# Mutations in a nanobody against inorganic diphosphatase

Target, inorganic diphosphatase from Bacillota: MTSKQSIQKTQLSKTKKHTLKVTIDRPIGYTDKFGNVYPLNYGFVEGVIGGDGEEQDVYVLSRKISEPIDTFQGDLIAVITRNDDVEDKWVVAAPNENFTIEEIREKVHFIEQYFDSEIKLI

Starting nanobody, numbered sequentially like the target: EVKLVESGGGLVQPGGSLRLSCAASGFISDFLNMGWYRQTPGKQRDLVADIIRGGNLLQGDSVKGRFTISRDNTKNTVYLQMNSLKPEDTAVYYCAAQDEDDGDLDYWGQGTQVTVSS

In silico complex, binder last:
């Protein structure tokens, strides 16, 4: 019997998570040039390696943090792909906090409403 | 059925280099992420390097600056260029990929052994 990879999925769930450090450059309350007021902390992930080299933009989600912050460490939980843009956006959540696709959509709607985007859990 | 196939492992001297390849076969859409993990006996599998959709790379701290992950944009294939190899890099290297948006790694290869020894 040849090994089948689909049967082993649950046994491999102990893989280390994608834990990231985020630098916030648009904190809660930031108003951009289009007049959007940010209801969440937004920034970029450090540790991007090689390639085109640009820092990856990130929405930060936490059920506990409702104030502007400078840095955040959490887990990559989703990628937002945009059909009308070349850049994806990442969603980083506080450790041990879970968010549904619907909750993520609500939190990022203030910007993502202007794009044809899809949320994919990581 | 999707199948990940690793190649390129082997025996190498300290300071040497190896290039691992991982190709997805079967019918599948573009992966959300695809990358490399490694395991020594008695330990869990640890992230080595991963390419997230959109091209950004994550790299494990222990291999920073020595290993380079890349992807062939026309194929579901990733490569791991391993330079300045050390005995501590000895492990089974697994390719893994996430296809579904359910938050789990969906596919794993069977692994390829890398041994760094004098």
């Amino acid at each position: 019997m040849t090994s089948k990879q689909s049967i082993q999925k649950t046994q491999l769930s102990k893989t280390k998570k994608h834990t990231l450090k985020v630098t916030i450059d648009r904190p809660i309350g930031y108003t951009d040039k289009f007049g959007n007021v940010y209801p969440l902390n937004y920034g970029f992930v450090e540790g991007v390696i090689g390639g085109d080299g640009e820092e990856q933009d990130v929405y930060v989600l936490s059920r506990k943090i409702s104030e502007p912050i400078d840095t955040f460490q959490g887990d990559l939980i989703a990628v937002i792909t945009r059909n009308d843009d070349v850049e994806d956006k990442w969603v980083v959540a506080a450790p041990n906090e879970n968010f549904t696709i619907e909750e993520i959509r609500e939190k990022v709607h203030f910007i993502e409403q202007y794009f044809d985007s899809e949320i994919k859990l990581i | 059925e999707v199948k990940l196939v690793e190649s390129g492992g082997g025996l190498v001297q300290p300071g040497g280099s190896l290039r691992l390849s991982c190709a997805a076969s079967g019918f599948i859409s573009d992966f959300l992420n695809m990358g490399w993990y490694r395991q020594t006996p008695g330990k869990q599998r640890d992230l080595v390097a991963d390419i997230i959709r959109g091209g950004n790379l994550l790299q494990g701290d222990s291999v920073k600056g020595r290993f380079t992950i890349s992807r062939d944009n026309t194929k579901n294939t990733v490569y791991l260029q391993m330079n300045s190899l050390k005995p501590e890099d000895t492990a089974v290297y697994y390719c893994a990929a996430q296809d579904e948006d359910d938050g789990d790694l969906d596919y794993w290869g069977q692994g390829t052994q890398v041994t760094v020894s004098s």

All structures were computer models, and the effects on binding were predicted from them rather than measured.

## Ile52 to Tyr

The modeled complex suggested that Ile52 to Tyr, in the binder's CDR2, left binding about the same. Isoleucine had rested against target Leu76 and Trp90. Tyrosine kept both and reached Val79, but the pose shifted and binder Asp101 lost its backbone hydrogen bond with target Leu121. Gains and losses may have canceled, and the starting design remained the parent.

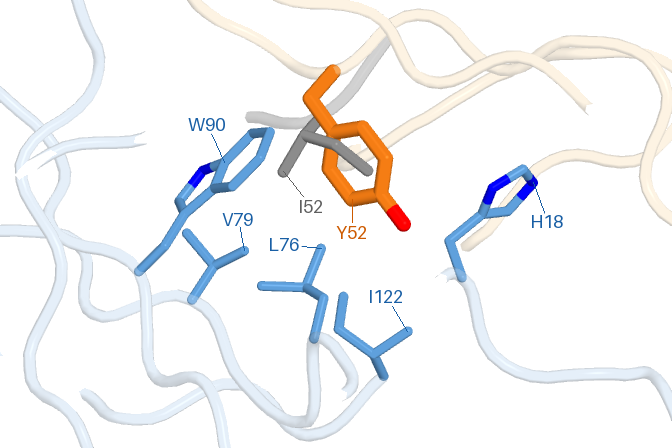
Ile52 to Tyr, with the old side chain gray, the new one orange, and target residues including Leu76, Val79 and Trp90 blue. Each close-up shows one of several predicted models, with close polar atoms joined by dashes; some don't hold up in repeat predictions, and the text doesn't count them.

## Ile52 to Asn and Gln98 to Ile

Ile52 to Asn with Gln98 to Ile was predicted to reduce affinity sharply compared with the parent. Gln98, in CDR3, had touched target Ile122 and hydrogen-bonded to the Leu121 backbone, a bond isoleucine's side chain cannot make. Asparagine, meanwhile, made a hydrophobic contact position polar. No reliable pose emerged, and this variant alone could not apportion the loss.

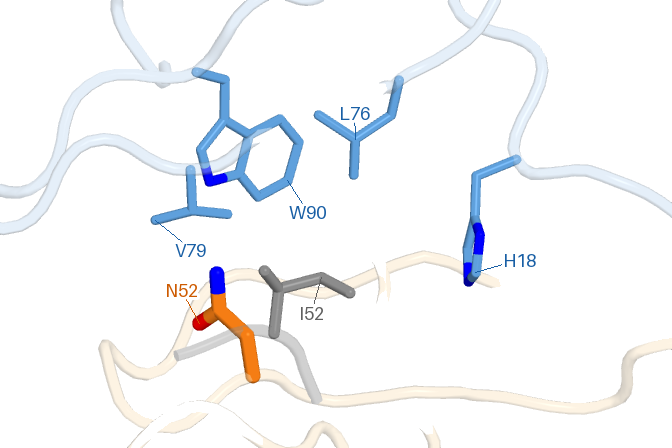
Ile52 to Asn in the double variant, laid onto the parent's pose near target Leu76, Val79 and Trp90.

## Leu32 to Glu

Predicted binding deteriorated after Leu32 to Glu in CDR1. Leucine had lain against target Lys120 and Ile122. Glutamate could in principle pair with the lysine, but the lost nonpolar surface probably mattered more. Its placement was too uncertain to confirm this.

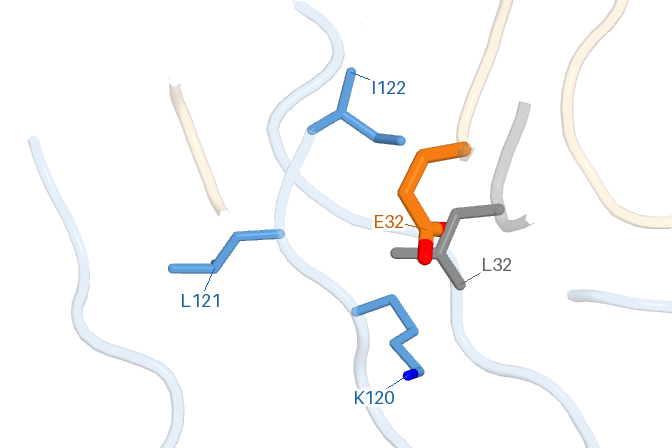
Leu32 to Glu beside target Lys120, Leu121 and Ile122.

## Ile52 to Asn

On its own, Ile52 to Asn greatly lowered predicted affinity. This mutation was therefore enough for a large loss even with binder Gln98 intact. The model gave no dependable pose, but a small polar amide is a plausible mismatch for target Leu76 and Trp90, which had accepted both isoleucine and tyrosine.

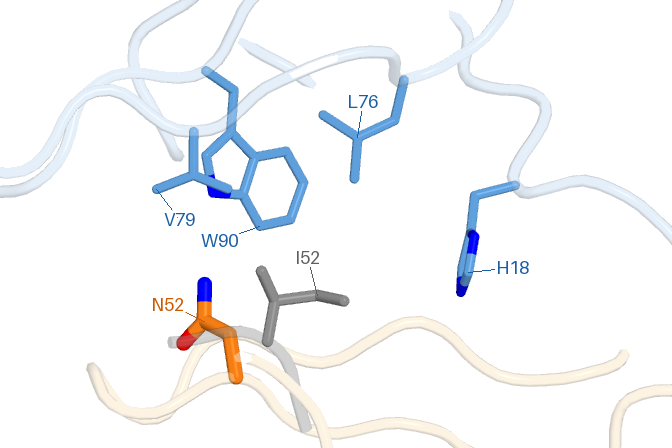
Ile52 to Asn, laid onto the parent's pose near target Leu76, Val79 and Trp90.

## Leu57 to Pro and Leu105 to Val

The predicted affinity of the variant combining Leu57 to Pro and Leu105 to Val came out behind the parent's. Leu57 in CDR2 had touched target Ile49, whereas Leu105 in CDR3 had no consistent partner. Proline may have distorted CDR2, but the new pose was uncertain and neither mutation was tried alone.

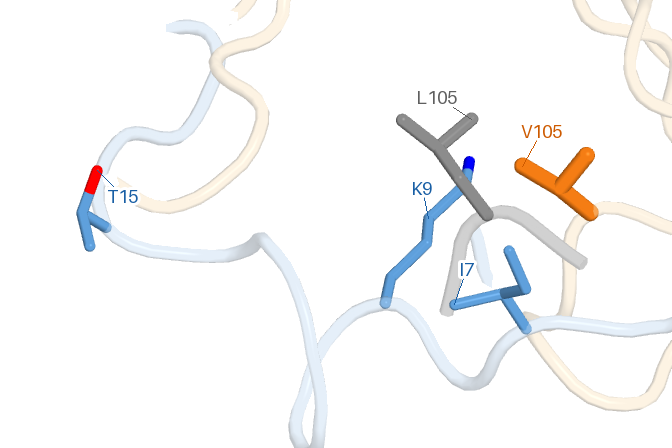
Leu105 to Val with target Ile7, Lys9 and Thr15.

## Asp50 to Leu

Within the binder's CDR2, Asp50 to Leu greatly decreased predicted affinity. Aspartate had hydrogen-bonded to target His18. Leucine has a similar branched shape without the polar atoms, so losing that bond was a likely cause, although the complex could not be modeled with confidence.

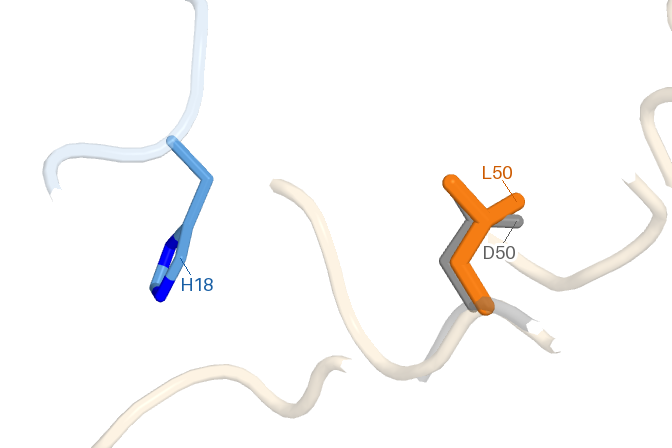
Asp50 to Leu beside target His18.

## Leu32 to Ala

Modeling suggested that Leu32 to Ala loosened binding relative to the parent. No clear pose was found, but alanine's methyl group was probably too short to replace leucine against target Lys120 and Ile122.

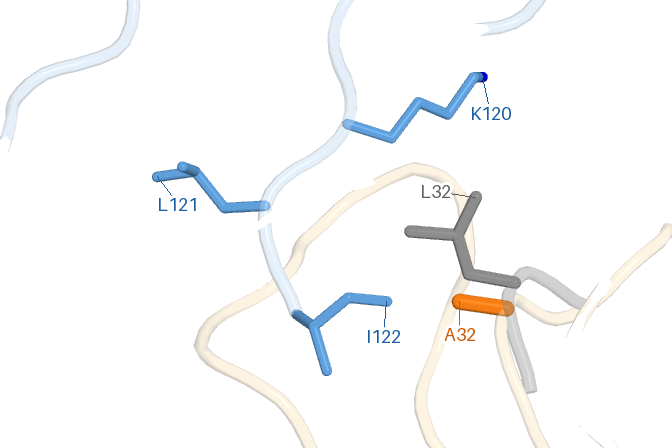
Leu32 to Ala beside target Lys120, Leu121 and Ile122.

## Gln98 to Leu

Gln98 to Leu was predicted to reduce affinity severely. Leucine might still have covered target Ile122, but its side chain could not supply glutamine's hydrogen bond to the Leu121 backbone. With the pose unresolved, the importance of that bond remained an inference.

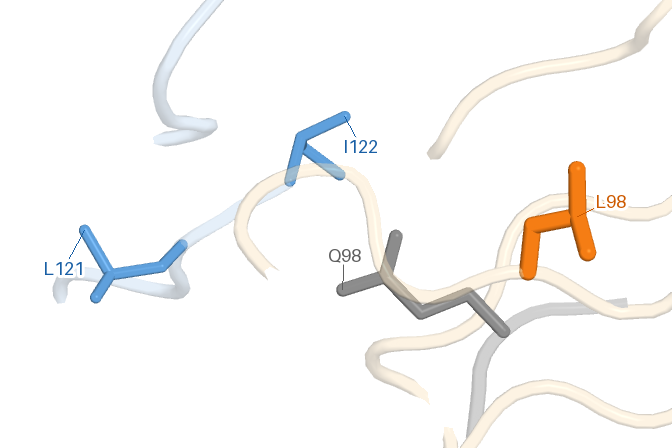
Gln98 to Leu, laid onto the parent's pose near target Leu121 and Ile122.

## Leu32 to Trp

After Leu32 to Trp, computed binding deteriorated. The variant had no trustworthy placement, and the indole may have been too bulky beside target Lys120 and Ile122. Together with glutamate and alanine, it pointed to a preference for a medium-sized nonpolar side chain.

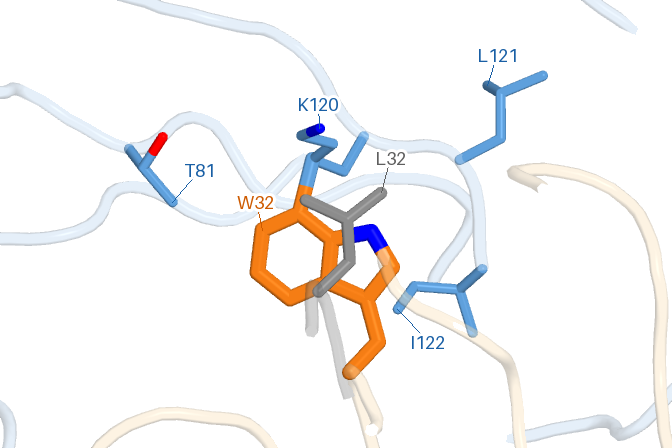
Leu32 to Trp with target Thr81, Lys120, Leu121 and Ile122.

## Ile52 to Arg

Ile52 to Arg lowered expected affinity by a wide margin. Its new contacts could not be assigned, but burying a charge against target Leu76 and Trp90 would be costly. Arginine, like asparagine, seemed too polar for this patch.

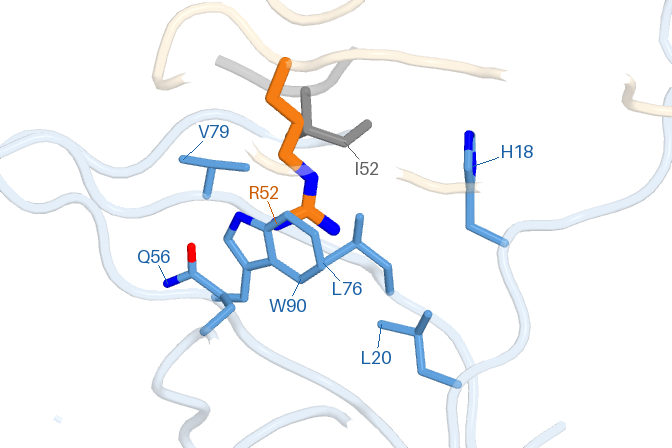
Ile52 to Arg, laid onto the parent's pose near target Leu20, Leu76, Val79 and Trp90.

## Asp50 to Ser and Asn56 to Leu

The variant carrying Asp50 to Ser and Asn56 to Leu came out far behind the parent in predicted affinity. Binder Asn56, in CDR2, had touched target Val48 and Trp90 and hydrogen-bonded to target Gln56. Leucine could not keep that bond, and serine may have fallen short of target His18. The pose was unreliable, and the two effects could not be separated.

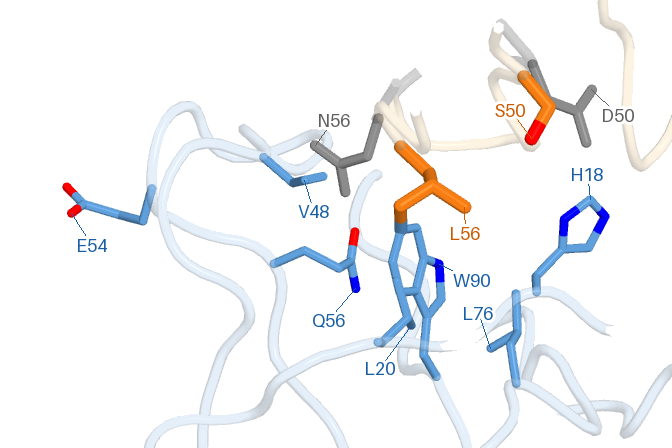
Asp50 to Ser and Asn56 to Leu with target His18, Val48, Gln56 and Trp90.

## Asp106 to Arg

Within CDR3, Asp106 to Arg greatly increased predicted affinity, and this variant became the parent. Aspartate had made no steady contact, whereas arginine lay against target Leu12. Its long side chain offers hydrocarbon surface as well as charge, which may explain the fit.

The pose also shifted. Binder Arg45 gained a backbone hydrogen bond with target Lys16, binder Leu32 reached target Val79, and binder Leu57 moved from target Ile49 to His18. Binder Asn56 lost its bond to target Gln56 and its packing against Trp90. The benefit may have come partly from this wider rearrangement.

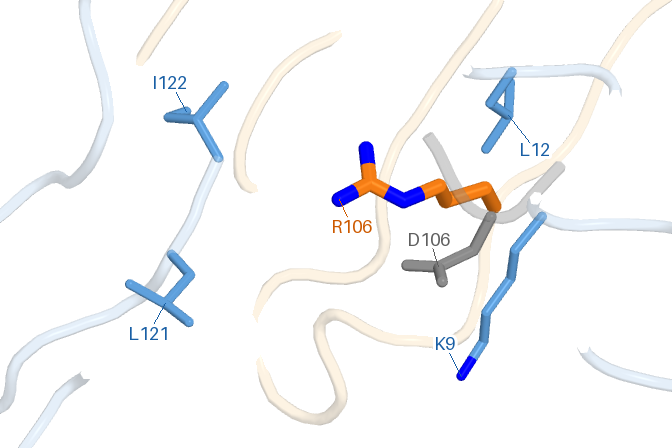
Asp106 to Arg with target Lys9, Leu12, Leu121 and Ile122.

## Gln98 to Trp

The model suggested that Gln98 to Trp loosened binding drastically versus the new parent. No convincing pose remained. Like leucine, tryptophan probably could not reproduce the amide's hydrogen bond to the backbone of target Leu121.

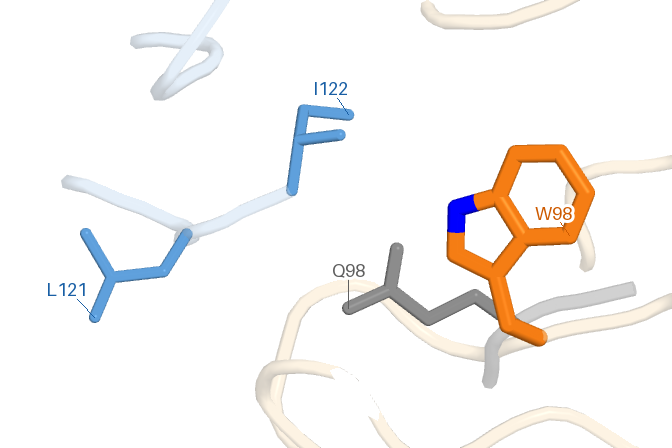
Gln98 to Trp, laid onto the parent's pose near target Leu121 and Ile122.

## Gly54 to Thr

Gly54 to Thr, in CDR2, was predicted to enhance affinity and was carried forward. In the parent, glycine had only grazed target residues including Gly50 and Asp88. Threonine hydrogen-bonded to the backbone of target Gly51, which may have outweighed the loss of a backbone hydrogen bond between binder Arg53 and target Trp90.

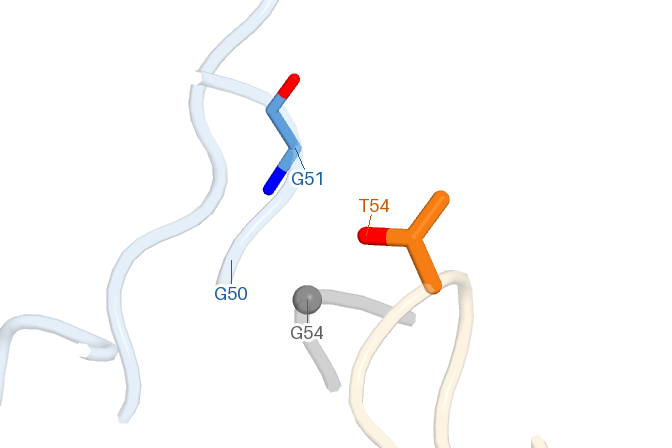
Gly54 to Thr near target Gly50 and Gly51, with the old binder laid onto the new pose.

## Arg53 to Asn

Modeled binding deteriorated after Arg53 to Asn in CDR2. Arginine had contacted target Thr81 and formed a salt bridge with Asp88, despite lying near the positive Lys120. Asparagine and binder Thr54 both hydrogen-bonded to target Asp88, but these neutral bonds apparently did not make up for the lost ion pair and packing.

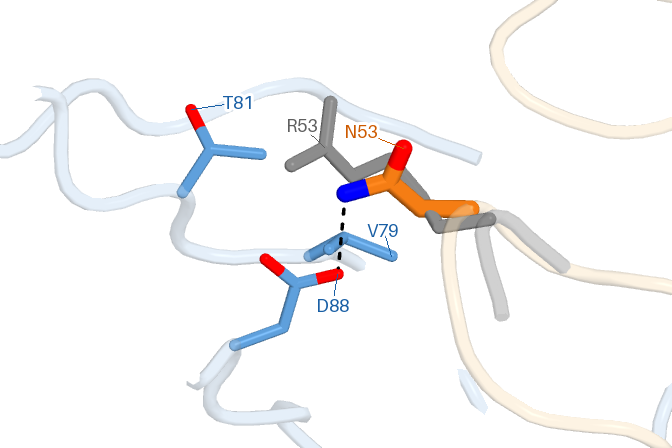
Arg53 to Asn with target Val79, Thr81 and Asp88.

## Thr54 to Glu and Asn56 to Phe

Together, Thr54 to Glu and Asn56 to Phe raised predicted affinity, making this variant the parent. Glutamate gave up the bond to target Gly51 and only brushed it and Ile49. Phenylalanine skimmed target Gly47 and Val48, as asparagine had, and also Ile49.

Elsewhere, binder Arg45 and Leu57 gained contacts with target Gln11 and Val48, respectively, and binder Arg106 gained a backbone hydrogen bond to target Gln8. Binder Ile52 lost contact with target Leu76. The mutated residues' own contacts did not explain the improvement, and neither could be credited alone.

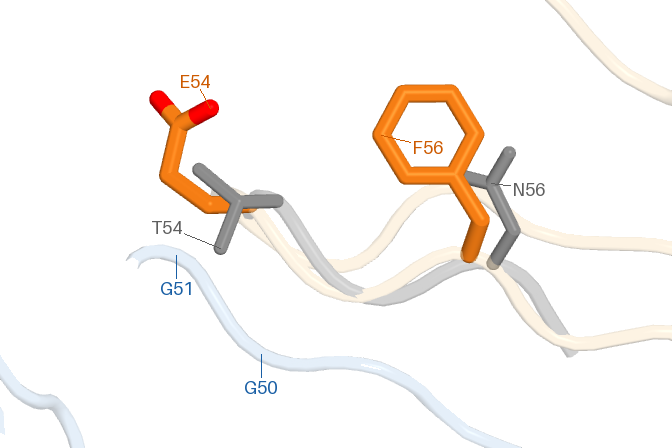
Thr54 to Glu and Asn56 to Phe near target Gly50 and Gly51.

## Asp50 to Glu

The Asp50 to Glu variant came out far behind the parent in predicted affinity. Glutamate kept both the hydrogen bond and the packing with target His18. However, binder framework residues Gln44 and Arg45 lost contacts involving target Gln11, Lys14 and Lys16, while binder Trp108 gained one with target Leu12. The extra methylene may have nudged the framework out of position.

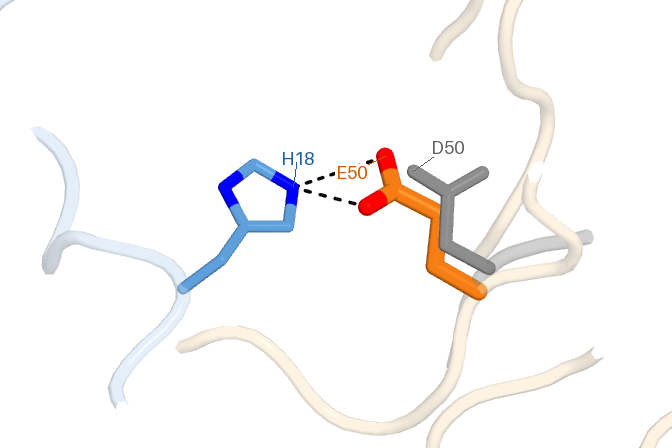
Asp50 to Glu beside target His18.

## What the predictions favored

The best design carried Gly54 to Glu (by way of Thr), Asn56 to Phe and Asp106 to Arg. It had a confidently modeled interface and was predicted to bind far better than the start.

Final sequence: EVKLVESGGGLVQPGGSLRLSCAASGFISDFLNMGWYRQTPGKQRDLVADIIREGFLLQGDSVKGRFTISRDNTKNTVYLQMNSLKPEDTAVYYCAAQDEDDGDLRYWGQGTQVTVSS

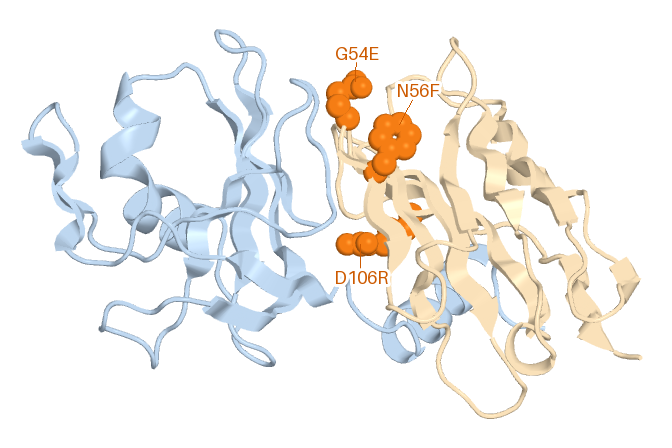
The whole final complex, with the target pale blue, the binder pale orange, and side chains that differ from the start as orange spheres.

The predictions favored arginine at binder position 106, where it finally spanned target Gln8, Leu12 and Ile122. They also favored specific polar partners: Asp50 for target His18, Gln98 for the target Leu121 backbone, and Arg53 for target Asp88. Hydrophobic packing was best served by leucine at 32, against target Val79, Lys120 and Ile122, and by isoleucine or tyrosine at 52, against target Trp90. Binder positions 54 and 56 allowed more change, with glutamate and phenylalanine favored as a pair.

The binder mutations to avoid, on these predictions, were asparagine or arginine at 52, small, charged or very bulky side chains at 32, hydrophobic replacements at 98, and asparagine at 53. At position 50, even keeping the charge while lengthening the side chain by one carbon carried a large predicted cost.